Interviewer: Let's start with the surface that the binder covers. The target is a DUF4939 domain-containing protein from the cichlid fish Astatotilapia calliptera, and the binder is a 77-residue miniprotein. These are the starting sequences.
Target: LEGDSSHPAPQETLAAATAGPSSAATPSSDGPLPSPEPFTGETEKCSGFLAQCSLIFCEQRRFHNNDGAKIAFFVQMLRDRALKWAQVVLNSDPEISFERFVASFKTVFNREECHM
Starting binder: SNYSHEELLDVMLEAVEENPKVREFVKRNPLSIGYIVEALQSESPEEYAVLMAAKFPNITPEEVLEVIRIVREYLQR

Predicted complex (target, then binder):
């Protein structure tokens, strides 16, 4: 017989409910890459912001083939006029691909690379 | 020039929020926002409207010029 009580106690995940900012179970050292600084629309910070987002999207499987997750993370890091721009785009085209979303973002905020 | 890119972007976004014609245009053409912002500084908005109509399906130069006109009214506030 397989034994009737061989499953672990699922309540050990209570650490997720009571875990402070850093649970020793998993999350405290799970990300090698820091979150990007929030982006407010300053042109000189645009390429650094994009580069950090790109590294995070390559590193974490939750973003692979998941444009919705990428857009959600990206927008969460936006502030001020950059956030307002994103809200306008998403209200207008809620099914936009991440590729088109970032291309549009670059034409507005990363004008030096837009010339290429 | 008289207005920075950031100021023009703010005004464009305000117009989208407040004006139904601008909002519907952007709904059909969300990738056009940057081009409209550039067109706001152009001395040749008619030529810009023709170029945009060639780049974006389902718009006409007349629609682009109307949007530019409306957004410029917001600049005067």
């Amino acid at each position: 017989l397989e034994g009737d009580s061989s499953h672990p106690a699922p309540q050990e995940t209570l650490a997720a409910a009571t875990a402070g900012p850093s649970s020793a179970a998993t999350p405290s050292s799970d990300g090698p890459l820091p979150s990007p600084e929030p982006f407010t629309g300053e042109t000189e910070k645009c390429s650094g912001f994009l580069a950090q987002c790109s590294l995070i999207f390559c590193e974490q499987r939750r973003f692979h083939n998941n444009d919705g997750a990428k857009i959600a993370f990206f927008v969460q890091m936006l502030r001020d006029r950059a956030l307002k721009w994103a809200q306008v785009v998403l209200n207008s085209d809620p099914e936009i691909s991440f590729e088109r979303f970032v291309a549009s973002f670059k034409t507005v905020f990363n004008r030096e690379e837009c010339h290429m | 020039s008289n207005y920075s890119h950031e100021e023009l972007l703010d005004v464009m976004l305000e117009a989208v929020e407040e004006n139904p014609k601008v909002r519907e245009f952007v709904k059909r053409n969300p990738l056009s926002i940057g081009y409209i912002v550039e067109a706001l500084q152009s001395e040749s908005p008619e030529e810009y409207a023709v170029l945009m109509a060639a780049k974006f399906p389902n718009i006409t130069p007349e629609e682009v010029l109307e949007v530019i006109r409306i957004v410029r009214e917001y600049l005067q506030r």
What does the binder meet there?

Designer: A greasy patch with positive charge around it. Target W85, V88, V108 and F109 offer nonpolar surface, and target R81, K84 and R111 supply the charge. The binder's helix 1 lies across this patch, with L9 and L13 on the nonpolar part, D10 paired with target R81 and E17 paired with target K84. Helix 3 adds P30, L31 and I33. All of this is computed: the structures are models, and binding is judged in silico from a model's view of the interface, not measured.

Interviewer: The first variant is E6R/D10E, both in helix 1. Should I expect E6R/D10E to leave binding to the target intact, or change it?

Designer: In the starting design, E6 packs against target R81 and D10 forms a salt bridge with the same arginine. The prediction is a change for the worse, and a large one, so the start remains the best design so far. E10 keeps the salt bridge, and binder E38 even gains one with target R111. R6, however, now sits close to target R81 with the same positive charge. That repulsion is a likely reason, though the two edits aren't separated.

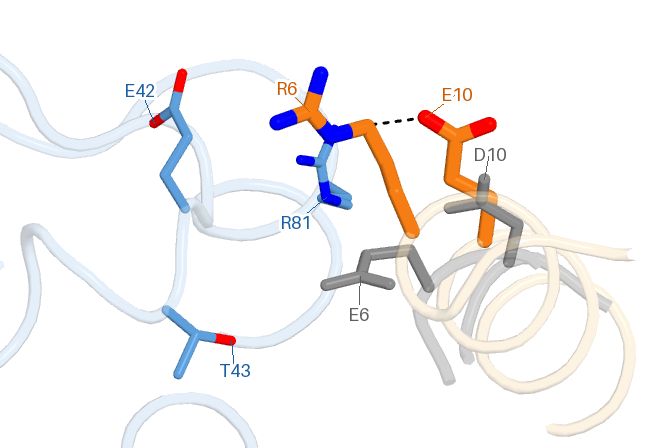
Close-up of E6R/D10E, with the old side chains in gray, the new ones in orange and target residues E42, T43 and R81 in blue. These views use one predicted model apiece and draw its polar contacts as dashes; the description keeps to bonds found in a majority of the models.

Interviewer: Next, K27N in helix 2 and L31E in helix 3, again on the starting design. Summarise the binding consequence of the K27N/L31E variant for the target.

Designer: K27 only grazes target S92, while L31 packs against target S104. Predicted binding is enhanced, so this variant becomes the best design so far. N27 now hydrogen-bonds to target S92. E31 still packs on target S104 and adds a salt bridge with target R100. Placing a negative charge beside a positive one probably helps, but the edits arrive together, so neither can claim the gain.

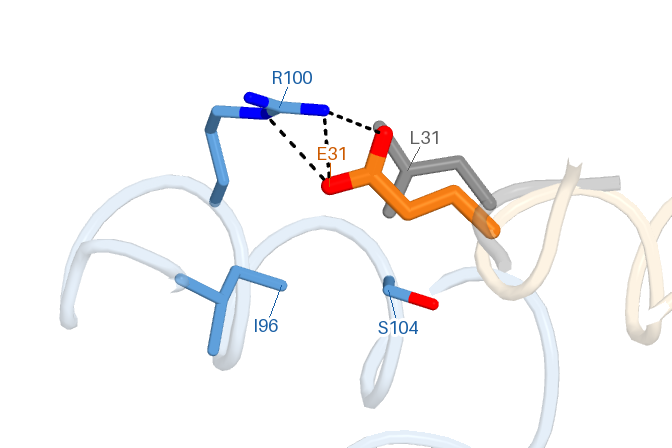
Close-up of L31E, with target residues I96, R100 and S104.

Interviewer: With those two edits carried forward, the next variant is L13W/I33V. Is the predicted binding of the binder to the target lower or higher after L13W/I33V?

Designer: L13, in helix 1, packs on target K84 and W85, and I33, in helix 3, also rests on target W85. Predicted binding is lower, by a wide margin, and the best design so far stands. The model no longer settles on a trustworthy placement, so there are no new contacts to read. Tryptophan is much bulkier than leucine and may not fit in that space, but I33V changes the same neighbourhood.

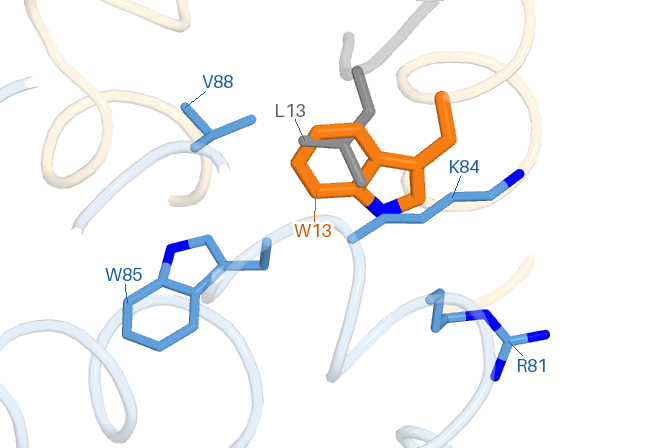
Close-up of L13W, with target residues R81, K84, W85 and V88.

Interviewer: Now E17Q in helix 1, V26A in helix 2 and Q41L in helix 3. Is the E17Q/V26A/Q41L variant predicted to be a poorer binder of the target than the best design so far?

Designer: E17 holds a salt bridge with target K84, V26 lightly touches target V88 and S92, and Q41 has no steady contact. Yes, it is predicted to be a much poorer binder, and it is set aside. Q17 and A26 make no steady contact, and L41 just brushes target R111. Binder N27 and P30 also lose their hold on target S92. Alanine's smaller side chain may leave V26's place underfilled, but three edits at once make that only a possibility.

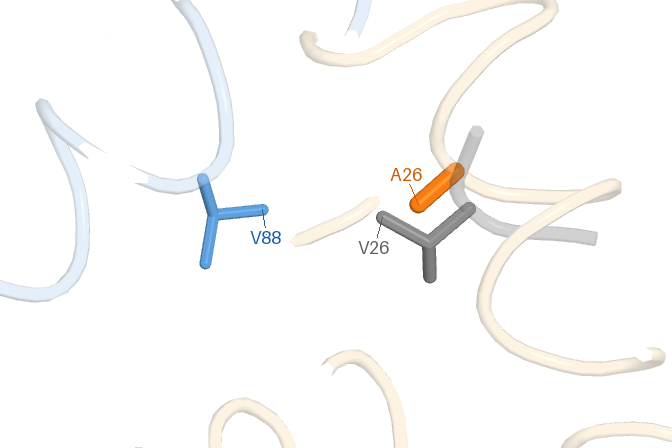
Close-up of V26A, with target residue V88.

Interviewer: The same position returns in H5S/V26P, made from the same best design so far. Should I expect H5S/V26P to leave binding intact, or change it?

Designer: H5, near the start of helix 1, hydrogen-bonds to the backbone of target V108 and packs on target R111. V26 has the light contacts I just described. The model expects a change for the worse, again a large one, so nothing is carried forward. S5 hardly reaches target R111. P26 packs on target V88, and its backbone hydrogen-bonds to target S92; the backbone of binder E6 also bonds to target R81. Those gains don't explain the drop. Serine's short side chain, which gives up most of what H5 does, may be part of it.

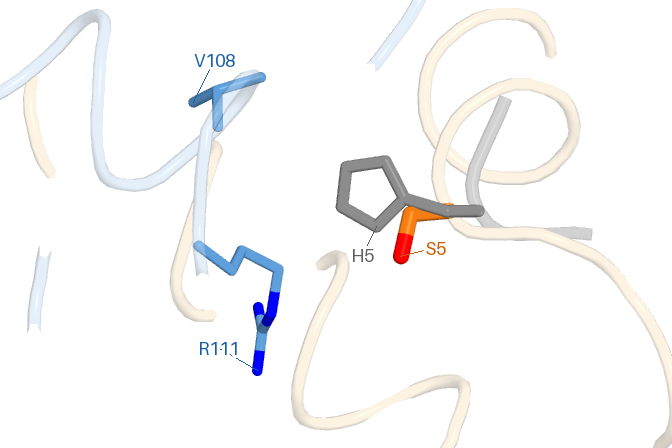
Close-up of H5S, with target residues V108 and R111.

Interviewer: Position 5 again, this time as H5R, joined by E38M and Q41E in helix 3. Summarise the binding consequence of the H5R/E38M/Q41E variant for the target.

Designer: H5 has its bond to the backbone of target V108 and its packing on target R111. E38 skims target R111, and Q41 has no steady contact. The prediction is enhanced binding, so all three edits are kept in the new best design so far. R5 hydrogen-bonds to the backbone of target N110, M38 packs on target T107, E113 and C114, and E41 still touches nothing steadily. The new nonpolar contact from M38 is a plausible source of the gain, though no variant isolates it.

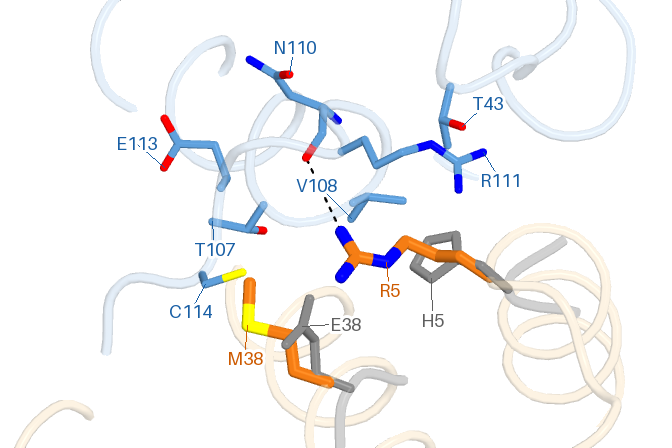
Close-up of H5R/E38M, with target residues T43, T107, V108, N110, R111, E113 and C114.

Interviewer: On top of that comes N29A, in a loop, with L51Y in helix 4. Is predicted binding lower or higher after N29A/L51Y?

Designer: N29 makes no steady contact, and L51 packs on target M116. Binding is predicted to be higher, and both edits stay in the best design so far. A29 still touches nothing, Y51 keeps the packing on target M116, and binder M38 gives up target C114. The contact list barely moves, so it explains little. Tyrosine's larger aromatic face against methionine is a reasonable guess.

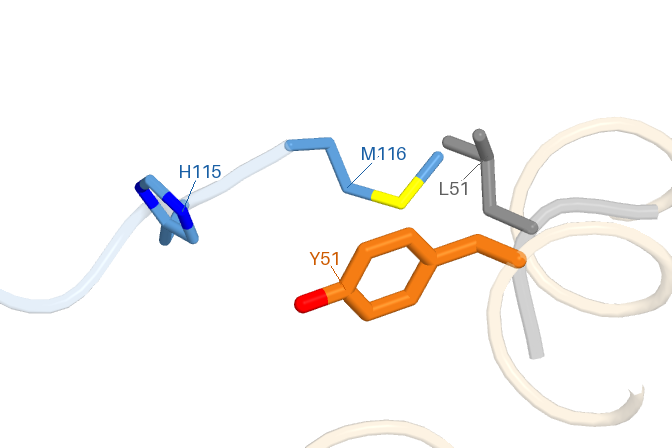
Close-up of L51Y, with target residues H115 and M116.

Interviewer: Two larger aromatics come next, L9F in helix 1 and M38Y in helix 3. Is the L9F/M38Y variant predicted to be a poorer binder than the best design so far?

Designer: L9 packs on target R81, V108 and F109, and M38 on target T107 and E113. Yes, it is predicted to be far poorer, and the best design so far is unchanged. On paper the contacts look rich: F9 keeps L9's partners and adds target W85, while Y38 packs on target T107 and C114 and hydrogen-bonds to the backbone of T107. Binder E31 does lose its packing on target R100. Phenylalanine may simply be too large for leucine's place, but the contacts don't settle it.

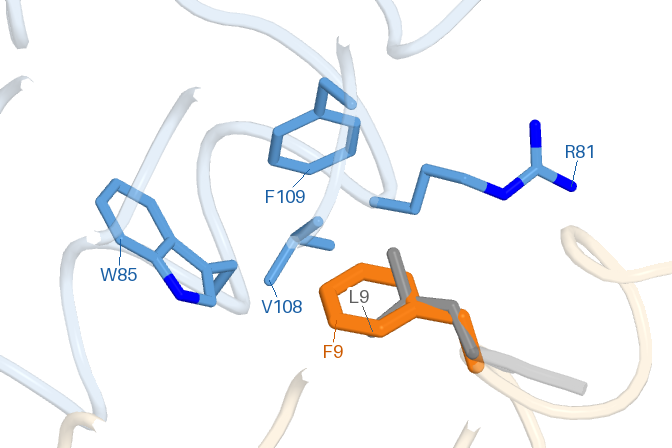
Close-up of L9F, with target residues R81, W85, V108 and F109.

Interviewer: L9 changes again in L9Q/D10R/Y48L, which spans helices 1 and 4. Should I expect L9Q/D10R/Y48L to leave binding intact, or change it?

Designer: L9 has the packing just described, D10 has its salt bridge with target R81, and Y48 packs on target M116. Expect a change for the worse, predicted to be large, with no edit kept. The model finds no reliable arrangement of the complex, so new contacts can't be described. D10R puts a positive charge where a negative one had faced target R81, which is a likely contributor among the three.

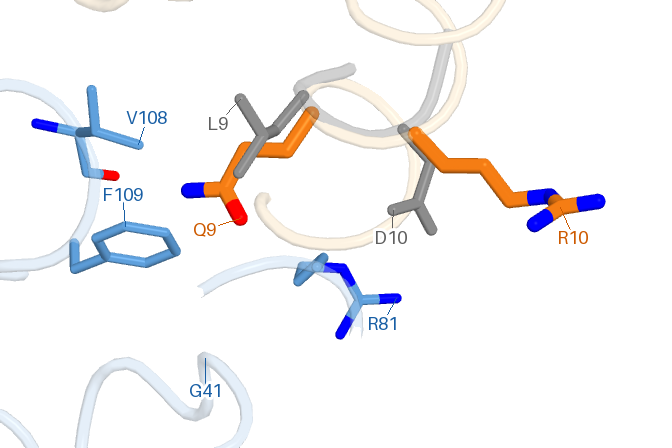
Close-up of L9Q/D10R, with the variant laid onto the earlier design's pose, and target residues G41, R81, V108 and F109.

Interviewer: L9Q also appears with a different partner, E47S in helix 4. Summarise the binding consequence of the L9Q/E47S variant for the target.

Designer: L9 is as before, and E47 only grazes target M116. Predicted binding is reduced, plainly but less drastically than in the previous variant, so the best design so far holds. Q9 keeps all of L9's packing and adds a hydrogen bond to the backbone of target V108, while S47 still only grazes target M116. Elsewhere, binder R5 moves against the like-charged target R111, and M38 loses target E113. A polar side chain in a largely nonpolar spot may cost more than its new bond returns.

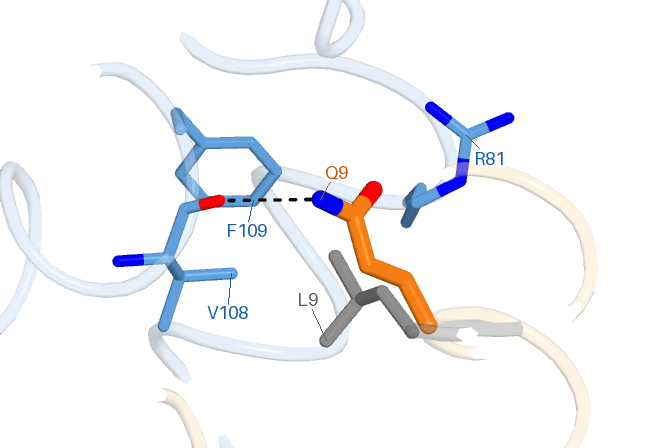
Close-up of L9Q, with target residues R81, V108 and F109.

Interviewer: Over to helix 3, with P30H/Y35Q. Is predicted binding lower or higher after P30H/Y35Q?

Designer: P30 packs on target V89 and S92, and Y35 on target T107. Lower, by a large predicted margin, so neither edit is kept. H30 holds the same two target residues, but Q35 leaves target T107 for target H115. Binder E31 stops packing on target I96 and R100, and also moves away from target D93, whose charge matches its own. Losing tyrosine's broad aromatic ring may matter, though P30H can't be ruled out.

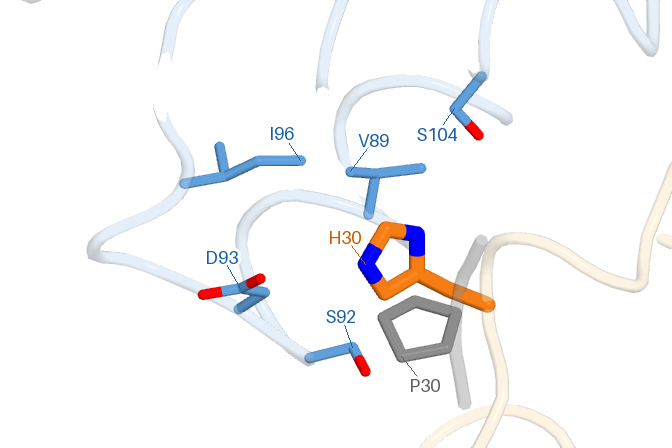
Close-up of P30H, with target residues V89, S92, D93, I96 and S104.

Interviewer: Back to helix 4 for E47V/Y51F. Is the E47V/Y51F variant predicted to be a poorer binder than the best design so far?

Designer: E47 grazes target M116, and Y51 packs on it. No, it is predicted to be an equivalent binder, and the best design so far stays as it is. V47 has no steady contact, while F51 packs on target M116 just as Y51 does. This suggests that the aromatic ring matters more at position 51 than tyrosine's hydroxyl.

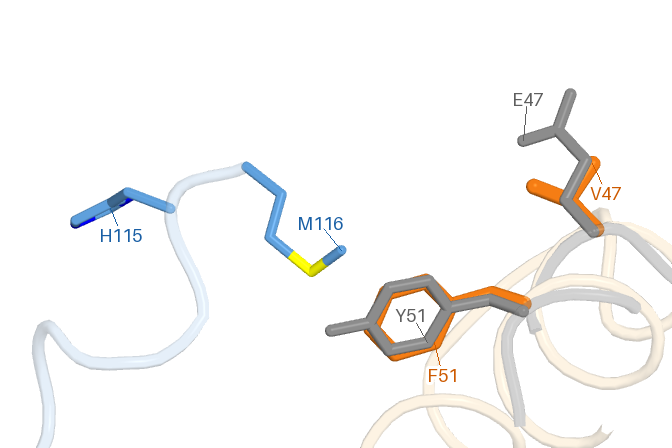
Close-up of E47V/Y51F, with target residues H115 and M116.

Interviewer: The next variant changes three helix 1 residues, L9Y/D10M/L13I. Should I expect L9Y/D10M/L13I to leave binding intact, or change it?

Designer: These are central contacts: L9 on target R81, V108 and F109, D10 paired with target R81, and L13 on target K84 and W85. The model predicts a change for the worse, and a large one, so none of the edits is adopted. It gives no dependable pose, and so no contacts to compare. D10M removes the negative charge facing target R81, one probable cause among three.

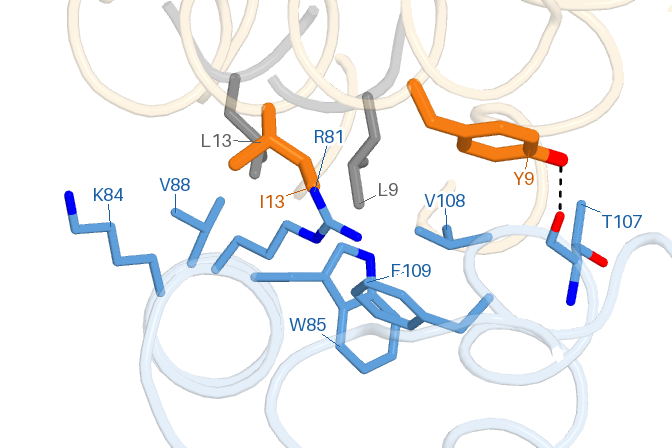
Close-up of L9Y/L13I, with target residues R81, K84, W85, V88, T107, V108 and F109.

Interviewer: Then V16I in helix 1, with E47T and Y48Q in helix 4. Summarise the binding consequence of the V16I/E47T/Y48Q variant for the target.

Designer: V16 packs on target V88, E47 grazes target M116, and Y48 packs on target M116. Predicted binding is essentially unaltered, and the best design so far is retained. I16 still packs on target V88 and Q48 on target M116, while T47 has no steady contact. Isoleucine is nonpolar like valine and only slightly larger, which fits the quiet result.

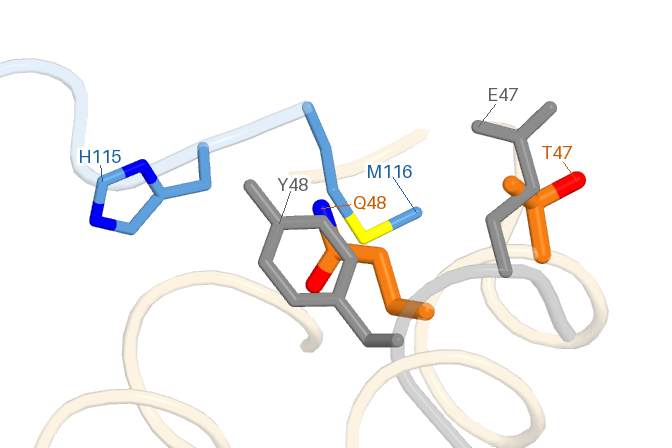
Close-up of E47T/Y48Q, with target residues H115 and M116.

Interviewer: Now L13K in helix 1, P30R in helix 3 and E47L in helix 4. Is predicted binding lower or higher after L13K/P30R/E47L?

Designer: L13 packs on target K84 and W85, P30 on target V89 and S92, and E47 grazes target M116. Much lower, according to the model, so the best design so far survives. The pose can't be trusted, which leaves the new contacts unknown. L13K would set a positive charge near target K84, also positive, and that is a likely problem, though P30R may share the blame.

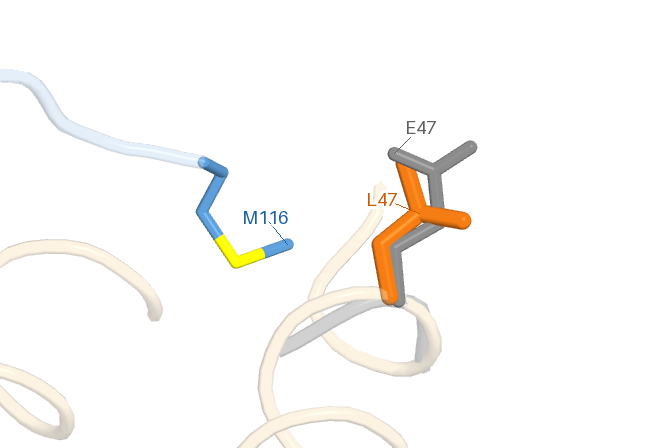
Close-up of E47L, with the variant laid onto the earlier design's pose, and target residue M116.

Interviewer: And E17Y in helix 1 with N27S in helix 2? Is the E17Y/N27S variant predicted to be a poorer binder than the best design so far?

Designer: E17 forms the salt bridge with target K84, and N27 the hydrogen bond to target S92. No, it is predicted to be an equivalent binder, and neither edit is carried forward. Y17 has no steady contact, and S27 only brushes target S92. Both polar links go without a visible penalty, so each probably contributes little, unless one edit hides the other's effect.

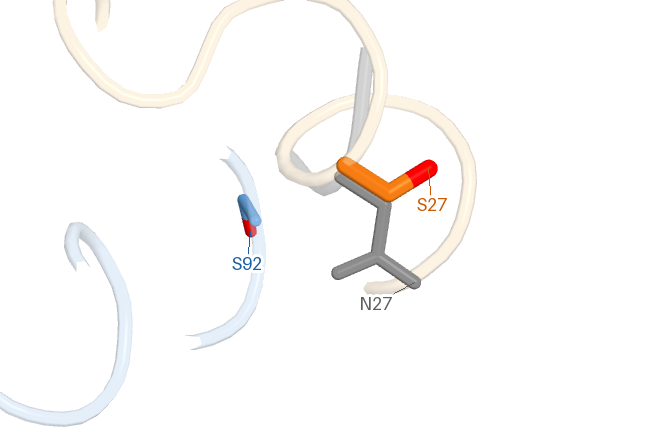
Close-up of N27S, with target residue S92.

Interviewer: That is the last variant. Which design comes out on top?

Designer: The one that took in N29A/L51Y. Against the start it carries H5R, K27N, N29A, L31E, E38M, Q41E and L51Y, and it is predicted to bind far better, with a confidently modelled interface.
Final binder: SNYSREELLDVMLEAVEENPKVREFVNRAPESIGYIVMALESESPEEYAVYMAAKFPNITPEEVLEVIRIVREYLQR

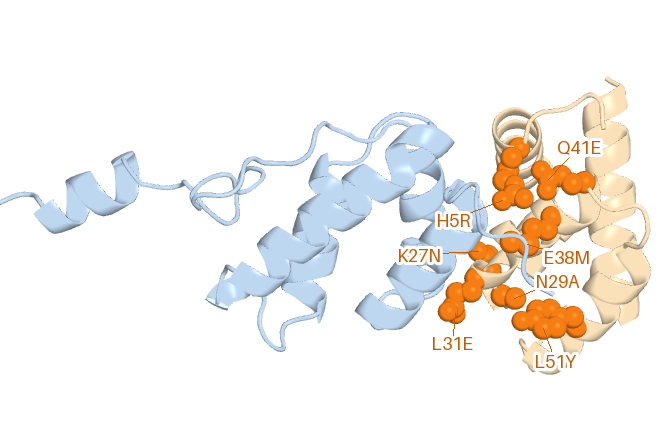
The whole final complex, with the target in pale blue, the binder in pale orange and the side chains that differ from the start as orange spheres.

Interviewer: So what does this target want from a binder?

Designer: The predictions favor a nonpolar core with negative charges placed against the target's arginines. In helix 1, leucine at 9 and 13 meets target V108, F109 and W85. Every replacement tried at either position, whether larger, polar, charged or just reshaped, sits in a variant that scores worse, though always alongside other edits. Position 16 accepts valine or isoleucine against target V88.

For charge, keep an acid at 10 facing target R81, and avoid arginine at 6 or 10. An acid at 31, near target R100, is favored too, though it came with K27N. The salt bridge from 17 to target K84 and the hydrogen bond from 27 to target S92 look dispensable.

In helix 3, I33, P30 and Y35 are best left alone, since variants that change them fall sharply, and V26 in helix 2 deserves the same caution. M38 offers nonpolar contact to target T107 and E113, and R5 reaches a target backbone, at E113 in the final model; both came in with a gain, but neither is proven alone. Around target M116, an aromatic at 51 suits, 48 tolerates tyrosine or glutamine, and 47 seems free to vary. Above all, avoid adding positive charge near target R81 and K84, and don't count contacts alone: several variants gain some and are still predicted to bind worse.